# Nanobody swaps against a Flammeovirgaceae response regulator

Target, a response regulator from Flammeovirgaceae: MDNNNYLIVEDQDIETMVTSRLIKKWFPDLVSTEKRNGKEALEYLSNSKNKFPGMIMVDLIMPIMDGFEFLERYDKTFHSKHPNTIVIVFTTSINPRDKTKALSFKCVSGFLEKPIGKDELMKVLK

Starting nanobody, numbered sequentially along the chain: QVQLVESGGGSVQAGGSLRLSCAASGSLSSFKLLAWFRQAPGKGREGVAVIVDIPLYVDAVKGRFTISQDNAKNTLYLQMNSLKPEDTAMYYCAATDSLSLRLNSAGRKSIDYWGQGTQVTVSS

The predicted pose of the binder on its target:
Amino acid sequence: MDNNNYLIVEDQDIETMVTSRLIKKWFPDLVSTEKRNGKEALEYLSNSKNKFPGMIMVDLIMPIMDGFEFLERYDKTFHSKHPNTIVIVFTTSINPRDKTKALSFKCVSGFLEKPIGKDELMKVLK
Amino acid sequence: QVQLVESGGGSVQAGGSLRLSCAASGSLSSFKLLAWFRQAPGKGREGVAVIVDIPLYVDAVKGRFTISQDNAKNTLYLQMNSLKPEDTAMYYCAATDSLSLRLNSAGRKSIDYWGQGTQVTVSS
Repeated sequence: MDNNNYLIVEDQDIETMVTSRLIKKWFPDLVSTEKRNGKEALEYLSNSKNKFPGMIMVDLIMPIMDGFEFLERYDKTFHSKHPNTIVIVFTTSINPRDKTKALSFKCVSGFLEKPIGKDELMKVLK
Repeated sequence: QVQLVESGGGSVQAGGSLRLSCAASGSLSSFKLLAWFRQAPGKGREGVAVIVDIPLYVDAVKGRFTISQDNAKNTLYLQMNSLKPEDTAMYYCAATDSLSLRLNSAGRKSIDYWGQGTQVTVSS
């Protein structure tokens, strides 16, 4: 990771709280920014006043703009400019087509099942 | 299977208090997550409080609600103080390894066990 800031893209507040609490417990130096859908996440990333995150955790299933549409736009607009940003899909989906599709995006470094595990996250971060 | 039964709901005036209980037929300590959700009329079900390693609360209830568990009684609690009319809802306890509320038609995990709910009505 290029820095200690990371972005959580998750529409359910309770899922966001669980994820951010687990990460803070394991990696106290990491600082989250939280967005509720893909559209808000892309607006945040497009604003040059914001520090571009070292890691992005995005759920697949969200209202307004889902995780697949977010990944498609991220691949096109941001990935080449920020090759060191780690993009992780984190989801409750057990559909193998979702995993295959998520991993087909060039920007995606990992696919994690919720609730996230320390060892699985460490493997992606290293 | 684990069964969850909520109790302690009722009608109360604004500023009042209620304590909800969720009795489980099996061990609550076997689940990664224990939570309370609520659903107001015409709204979706939303998470209110969860125990991970510590209790966590959504902003709307922080400082007013306290989630706790008693493993000896196999019971989850929600102490609700300084109640407001907007707290009016059906309250559900949940024991799960996931907190997603999305319907899963093909392959997404849902919350493993729900109670039937207990009604909380807060009048002004």

All structures and outcomes here are computed rather than measured, and real binding may differ.

## Step 1: Asp97 to Arg, Leu99 to Pro

These CDR3 swaps are expected to lower affinity for the target. Binder Leu99 rests against target Ile14 and Glu15, whereas proline only grazes Pro115, and Arg97 finds no lasting partner. The binder shifts, and its Ser100 loses a backbone hydrogen bond to target Glu15. Proline's rigidity may distort the loop, though the charge reversal could also matter. The starting design remains the reference.

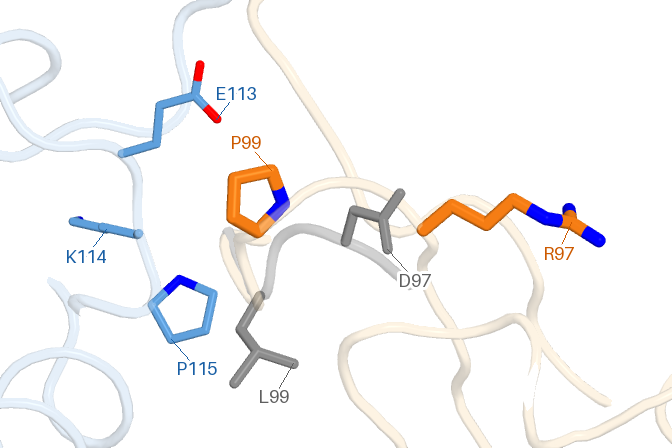
Leu99 to Pro and Asp97 to Arg, old side chains gray and overlaid on the new pose, new ones orange, with target Glu113, Lys114 and Pro115 in blue. Dashes in these pictures mark polar contacts in a single prediction; the text counts only contacts that most of the models share.

## Step 2: Val52 to Leu, Leu99 to Tyr, Asn104 to Asp

With these swaps, the complex is predicted to be far more stable. Binder Leu52 keeps target Leu22 and exchanges Val18 for Arg21. Tyr99 also lies against Leu22, while Asp104 brushes target Ile61 and Thr92. Binder Leu101 takes over the packing on Ile14 and the backbone hydrogen bond to Glu15. Better coverage of the target's hydrophobic helix face may explain the gain, but no swap is isolated. This becomes the reference.

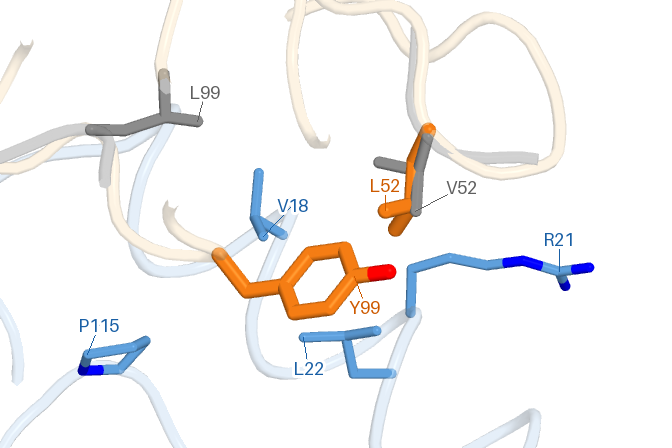
Leu99 to Tyr and Val52 to Leu, with target Val18, Arg21, Leu22 and Pro115.

## Step 3: Tyr57 to Asn, Leu103 to Tyr

This variant gives a large predicted affinity loss. Binder Leu103 makes a backbone hydrogen bond to target Gln12; tyrosine instead bonds to Thr92 and leans on Ile61. Asn57 loses a faint contact with target Met17. The binder moves, and its Asp53 gives up a salt bridge to target Arg21, which the new contacts apparently cannot repay. The reference stands.

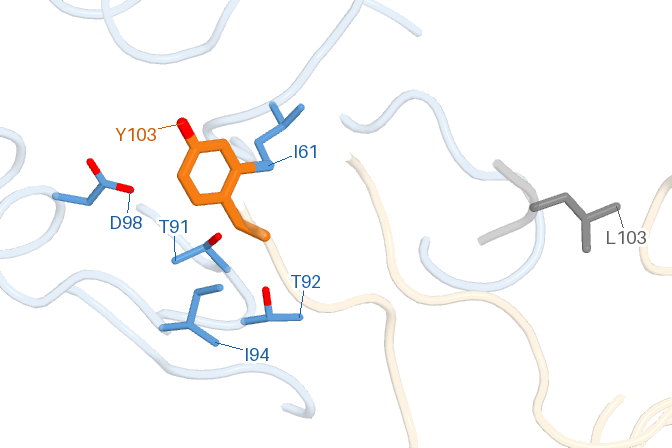
Leu103 to Tyr, with target Ile61, Thr92 and Ile94.

## Step 4: Leu52 to Phe, Ile54 to Met

These CDR2 swaps are expected to leave affinity about intact. Binder Phe52 retains target Arg21 and Leu22 and adds Lys25, while Met54 sits against Arg21 as isoleucine does. Both positions seem to tolerate another hydrophobic shape. Neither swap is kept.

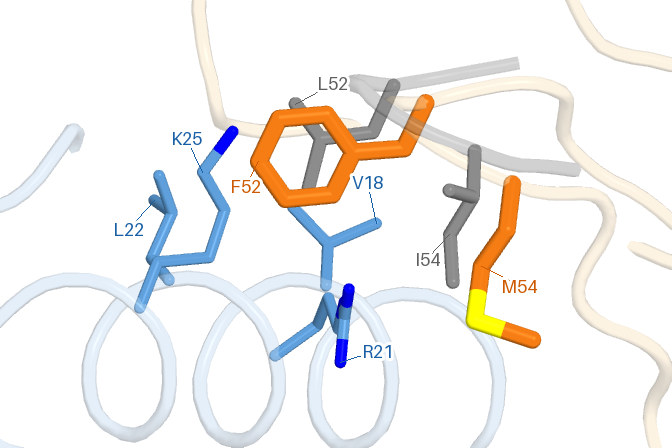
Leu52 to Phe and Ile54 to Met, with target Val18, Arg21, Leu22 and Lys25.

## Step 5: Asp53 to Glu, Tyr57 to Asp

If the binder acquires these swaps, the modelled complex is far less stable. In the reference, binder Asp53 pairs with target Arg21 and touches Lys25, and Tyr57 skims target Met17. The variant cannot be placed reliably, so contacts cannot say whether the longer acid or the added charge is responsible. Both swaps are dropped.

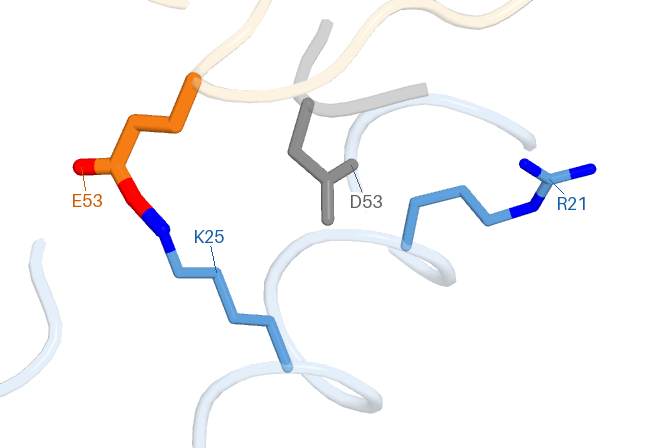
Asp53 to Glu, with target Arg21 and Lys25.

## Step 6: Ile54 to Met, Tyr99 to Gly

The predicted result is a large loss of affinity. Binder Met54 still meets target Arg21, but Gly99 has no ring to cover target Leu22, and the salt bridge from binder Asp53 disappears. Since Met54 is tolerated in step 4, glycine is the likelier cause, perhaps through lost packing and a looser loop. The reference is unchanged.

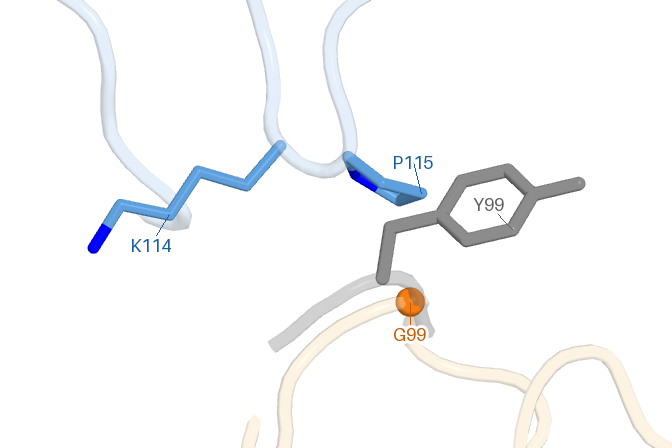
Tyr99 to Gly, with target Lys114 and Pro115.

## Step 7: Leu56 to Ile, Arg102 to Gly

These swaps are expected to lower affinity sharply. Binder Arg102 forms salt bridges with an acidic cluster on the target, Glu10, Asp11 and Asp59, and hydrogen bonds to the Ile61 backbone. Glycine retains only a backbone bond to target Glu15. Binder Ile56 keeps target Met17 and Arg21 and adds Val18, so the vacated acidic site probably explains the loss. Neither swap carries forward.

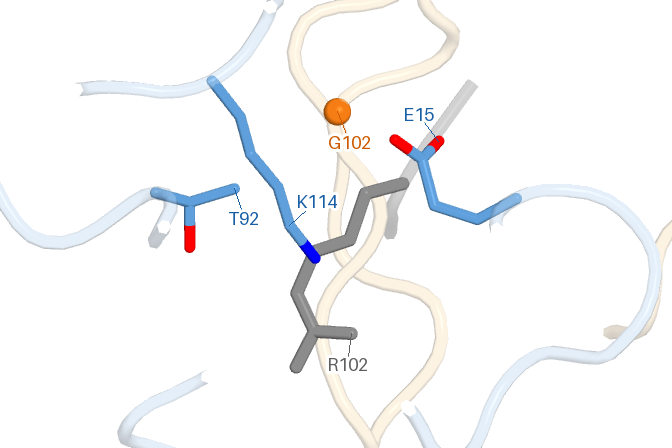
Arg102 to Gly, with target Glu15, Thr92 and Lys114.

## Step 8: Asp104 to Leu, Arg108 to His

With this pair, the complex is predicted to be less stable. Binder position 104 only grazes the target before and after, and position 108 has no persistent contact either way. Binder Leu103 loses its backbone bond to target Gln12, hinting at an indirect effect on the loop, but the swapped residues' own contacts explain little. The reference holds.

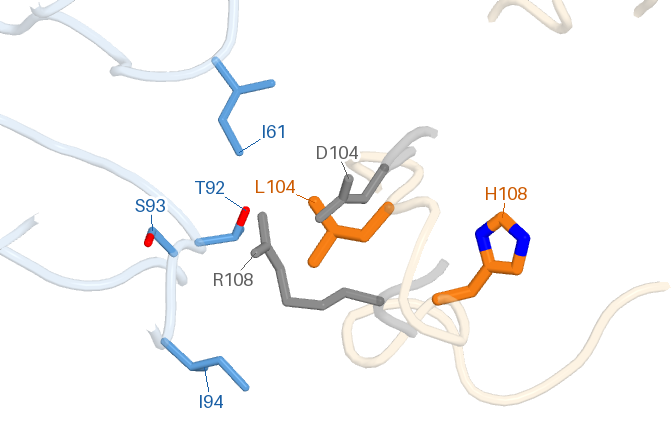
Asp104 to Leu and Arg108 to His, with target Ile61, Thr92, Ser93 and Ile94.

## Step 9: Leu52 to Phe, Asp53 to Lys

This variant shows a large loss in computed affinity. Binder Lys53 loses hold of the target, and the pose changes, setting Phe52 against target Val18, Leu22 and Pro115. Phe52 is tolerated in step 4, which points to the charge reversal: target Arg21 and Lys25 suit an acid and would likely repel lysine. Both swaps are discarded.

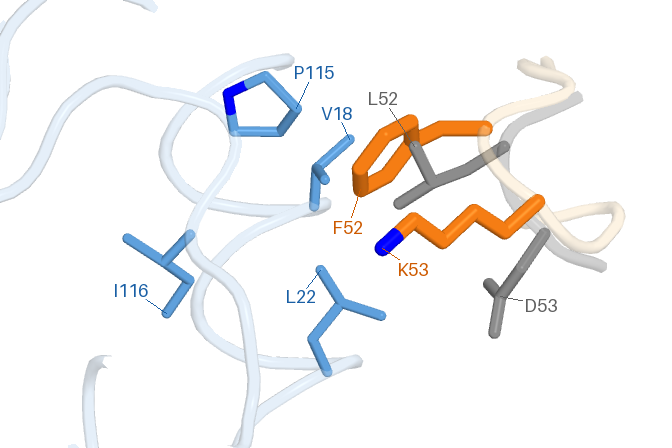
Leu52 to Phe and Asp53 to Lys, with target Val18, Leu22, Pro115 and Ile116.

## Step 10: Ser98 to Gly, Arg108 to Lys

These swaps are expected to raise affinity. Binder position 108, previously unengaged, now makes a backbone-to-backbone hydrogen bond with target Thr92, and binder Leu101 extends its packing to target Val18. Gly98, like serine, only brushes target Pro115. Because the new bond uses main-chain atoms, the loop may simply settle better, through either swap. This variant becomes the reference.

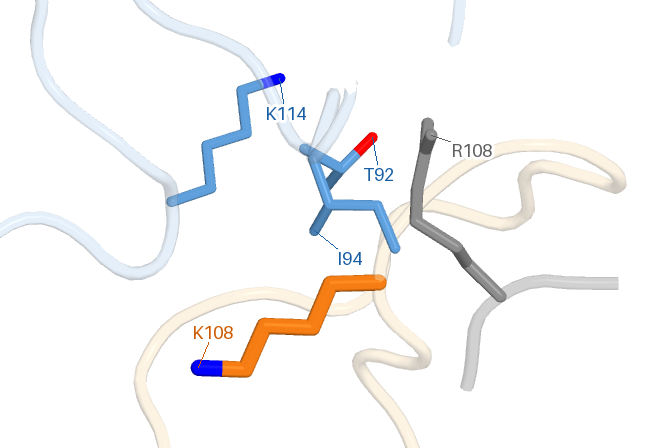
Arg108 to Lys, with target Thr92, Ile94 and Lys114.

## Step 11: Leu52 to Phe, Asp53 to Pro, Leu103 to Thr

Once the binder takes these swaps, the modelled complex is less stable. Phe52 adds target Val18, and Thr103 adds a hydrogen bond to target Gln12. However, Pro53 cannot form the salt bridge to target Arg21, and binder Lys108 loses its bond to Thr92. These losses seem to outweigh the additions, and the reference stays.

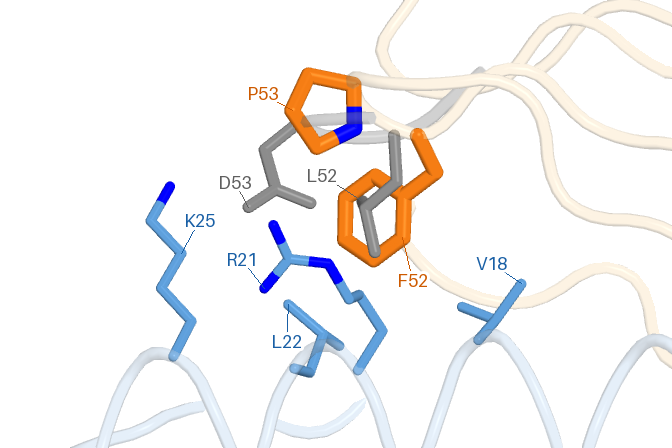
Leu52 to Phe and Asp53 to Pro, with target Val18, Arg21, Leu22 and Lys25.

## Step 12: Tyr57 to Ile, Leu101 to Lys, Arg102 to Ser

These swaps are expected to lower affinity greatly. Binder Ile57 still skims target Met17, but positions 101 and 102 disengage as the pose shifts. Lysine is a poor match for target Ile14 and Val18, and serine lacks the reach and charge for the acidic cluster, so both plausibly contribute. None is retained.

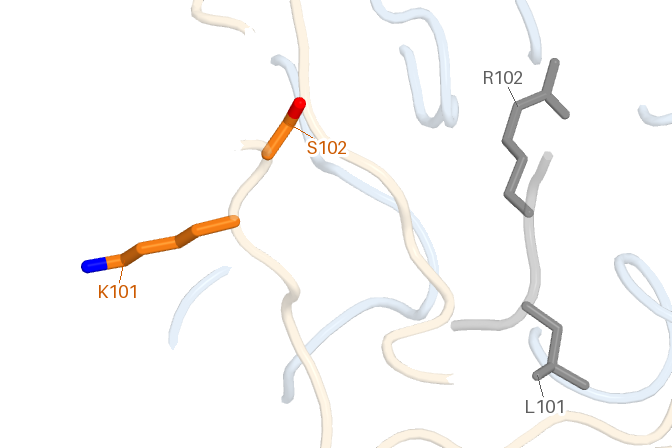
Arg102 to Ser and Leu101 to Lys, with no target residue near enough to draw.

## Step 13: Leu52 to Val, Arg102 to Lys, Lys108 to Arg

Predicted affinity is roughly at parity with the reference. Binder Lys102 reproduces arginine's salt bridges to target Glu10, Asp11 and Asp59, suggesting that either long cation serves. Val52 adds target Val18, while Arg108 loses the backbone bond to target Thr92. Opposing effects may cancel. The reference is not replaced.

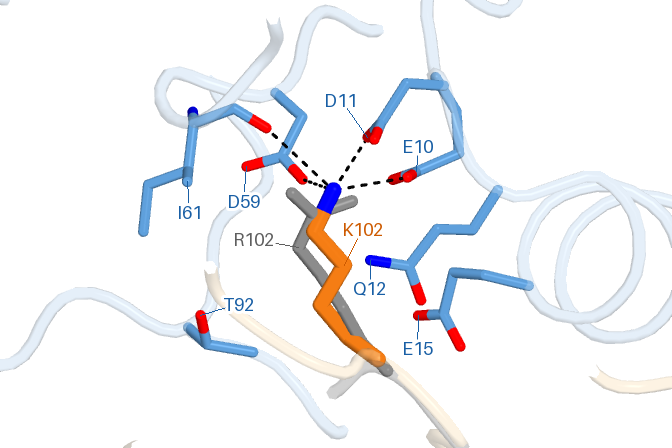
Arg102 to Lys, with target Glu10, Asp11, Glu15 and Asp59.

## Step 14: Arg102 to Lys, Ser110 to Thr

With these swaps, the complex is predicted to be more stable. Binder Lys102 again preserves the salt bridges, and Thr110, like serine, only grazes target Thr92. The new packing lies elsewhere: binder Val58 meets target Ile14, and binder Asp104 and Lys108 close against Thr92. Unlike step 13, this variant keeps Leu52 and Lys108, so the comparison isolates neither swap. It becomes the reference.

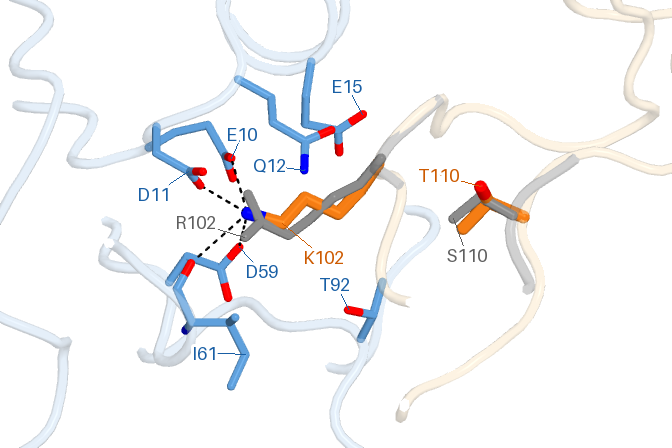
Arg102 to Lys and Ser110 to Thr, with target Glu10, Asp11, Asp59 and Thr92.

## Step 15: Leu56 to Phe, Asp104 to Tyr

This variant gives a predicted affinity loss. Binder Phe56 keeps target Arg21 but loses Met17. Tyr104 lies against target Ile61 and Thr92 without aspartate's hydrogen bond to Thr92. Binder Ile54, Val58 and Lys108 also shed contacts, so the bulky rings may disturb the surrounding fit. Neither swap is kept.

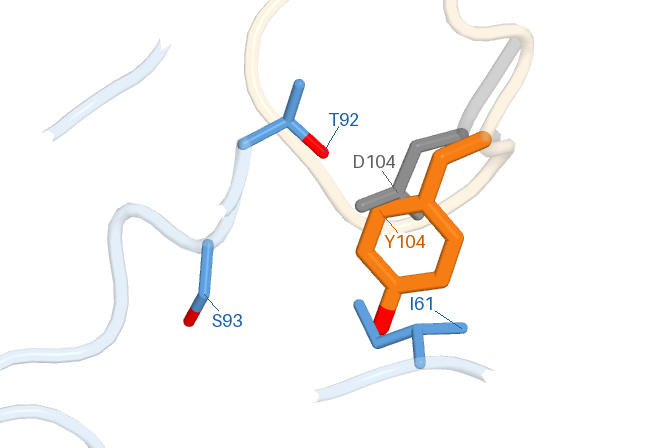
Asp104 to Tyr, with target Ile61, Thr92 and Ser93.

## Final design

The best design comes from step 14 and carries Val52 to Leu, Ser98 to Gly, Leu99 to Tyr, Arg102 to Lys, Asn104 to Asp, Arg108 to Lys and Ser110 to Thr. Its interface is modelled with confidence, and its predicted binding is far better than the starting design's.

Final sequence: QVQLVESGGGSVQAGGSLRLSCAASGSLSSFKLLAWFRQAPGKGREGVAVILDIPLYVDAVKGRFTISQDNAKNTLYLQMNSLKPEDTAMYYCAATDGYSLKLDSAGKKTIDYWGQGTQVTVSS

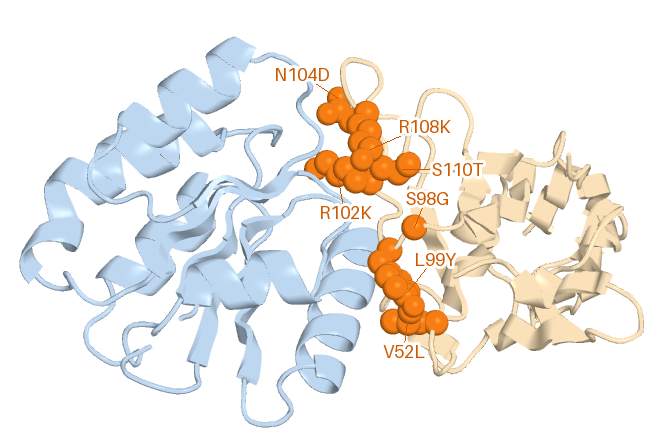
The final complex, target pale blue and binder pale orange, with side chains that differ from the start as orange spheres.

## What the predictions favor

The predictions favor a long positive side chain, lysine or arginine, at binder position 102, facing target Glu10, Asp11 and Asp59. They also favor aspartate at binder position 53, beside target Arg21 and Lys25.

Between these charged sites, the target helix appears to want hydrophobic cover: binder Leu101 on Ile14 and Val18, Tyr99 on Leu22, and Leu56 on Met17 and Arg21, supported by binder Leu33, Val50 and Val58. Binder position 52 seems to accept valine, leucine or phenylalanine, and position 54 isoleucine or methionine. The favored CDR3 also keeps backbone hydrogen bonds from Leu101, Leu103 and Lys108 to target Glu15, Gln12 and Thr92, respectively, with Asp104 bonding to Thr92 as well.

Because the swaps come in groups, individual cautions are inferences. In the binder, the predictions argue against removing the charge at 102, replacing Asp53, placing glycine or proline at 99, putting lysine at 101, or adding bulk at 103 or 104.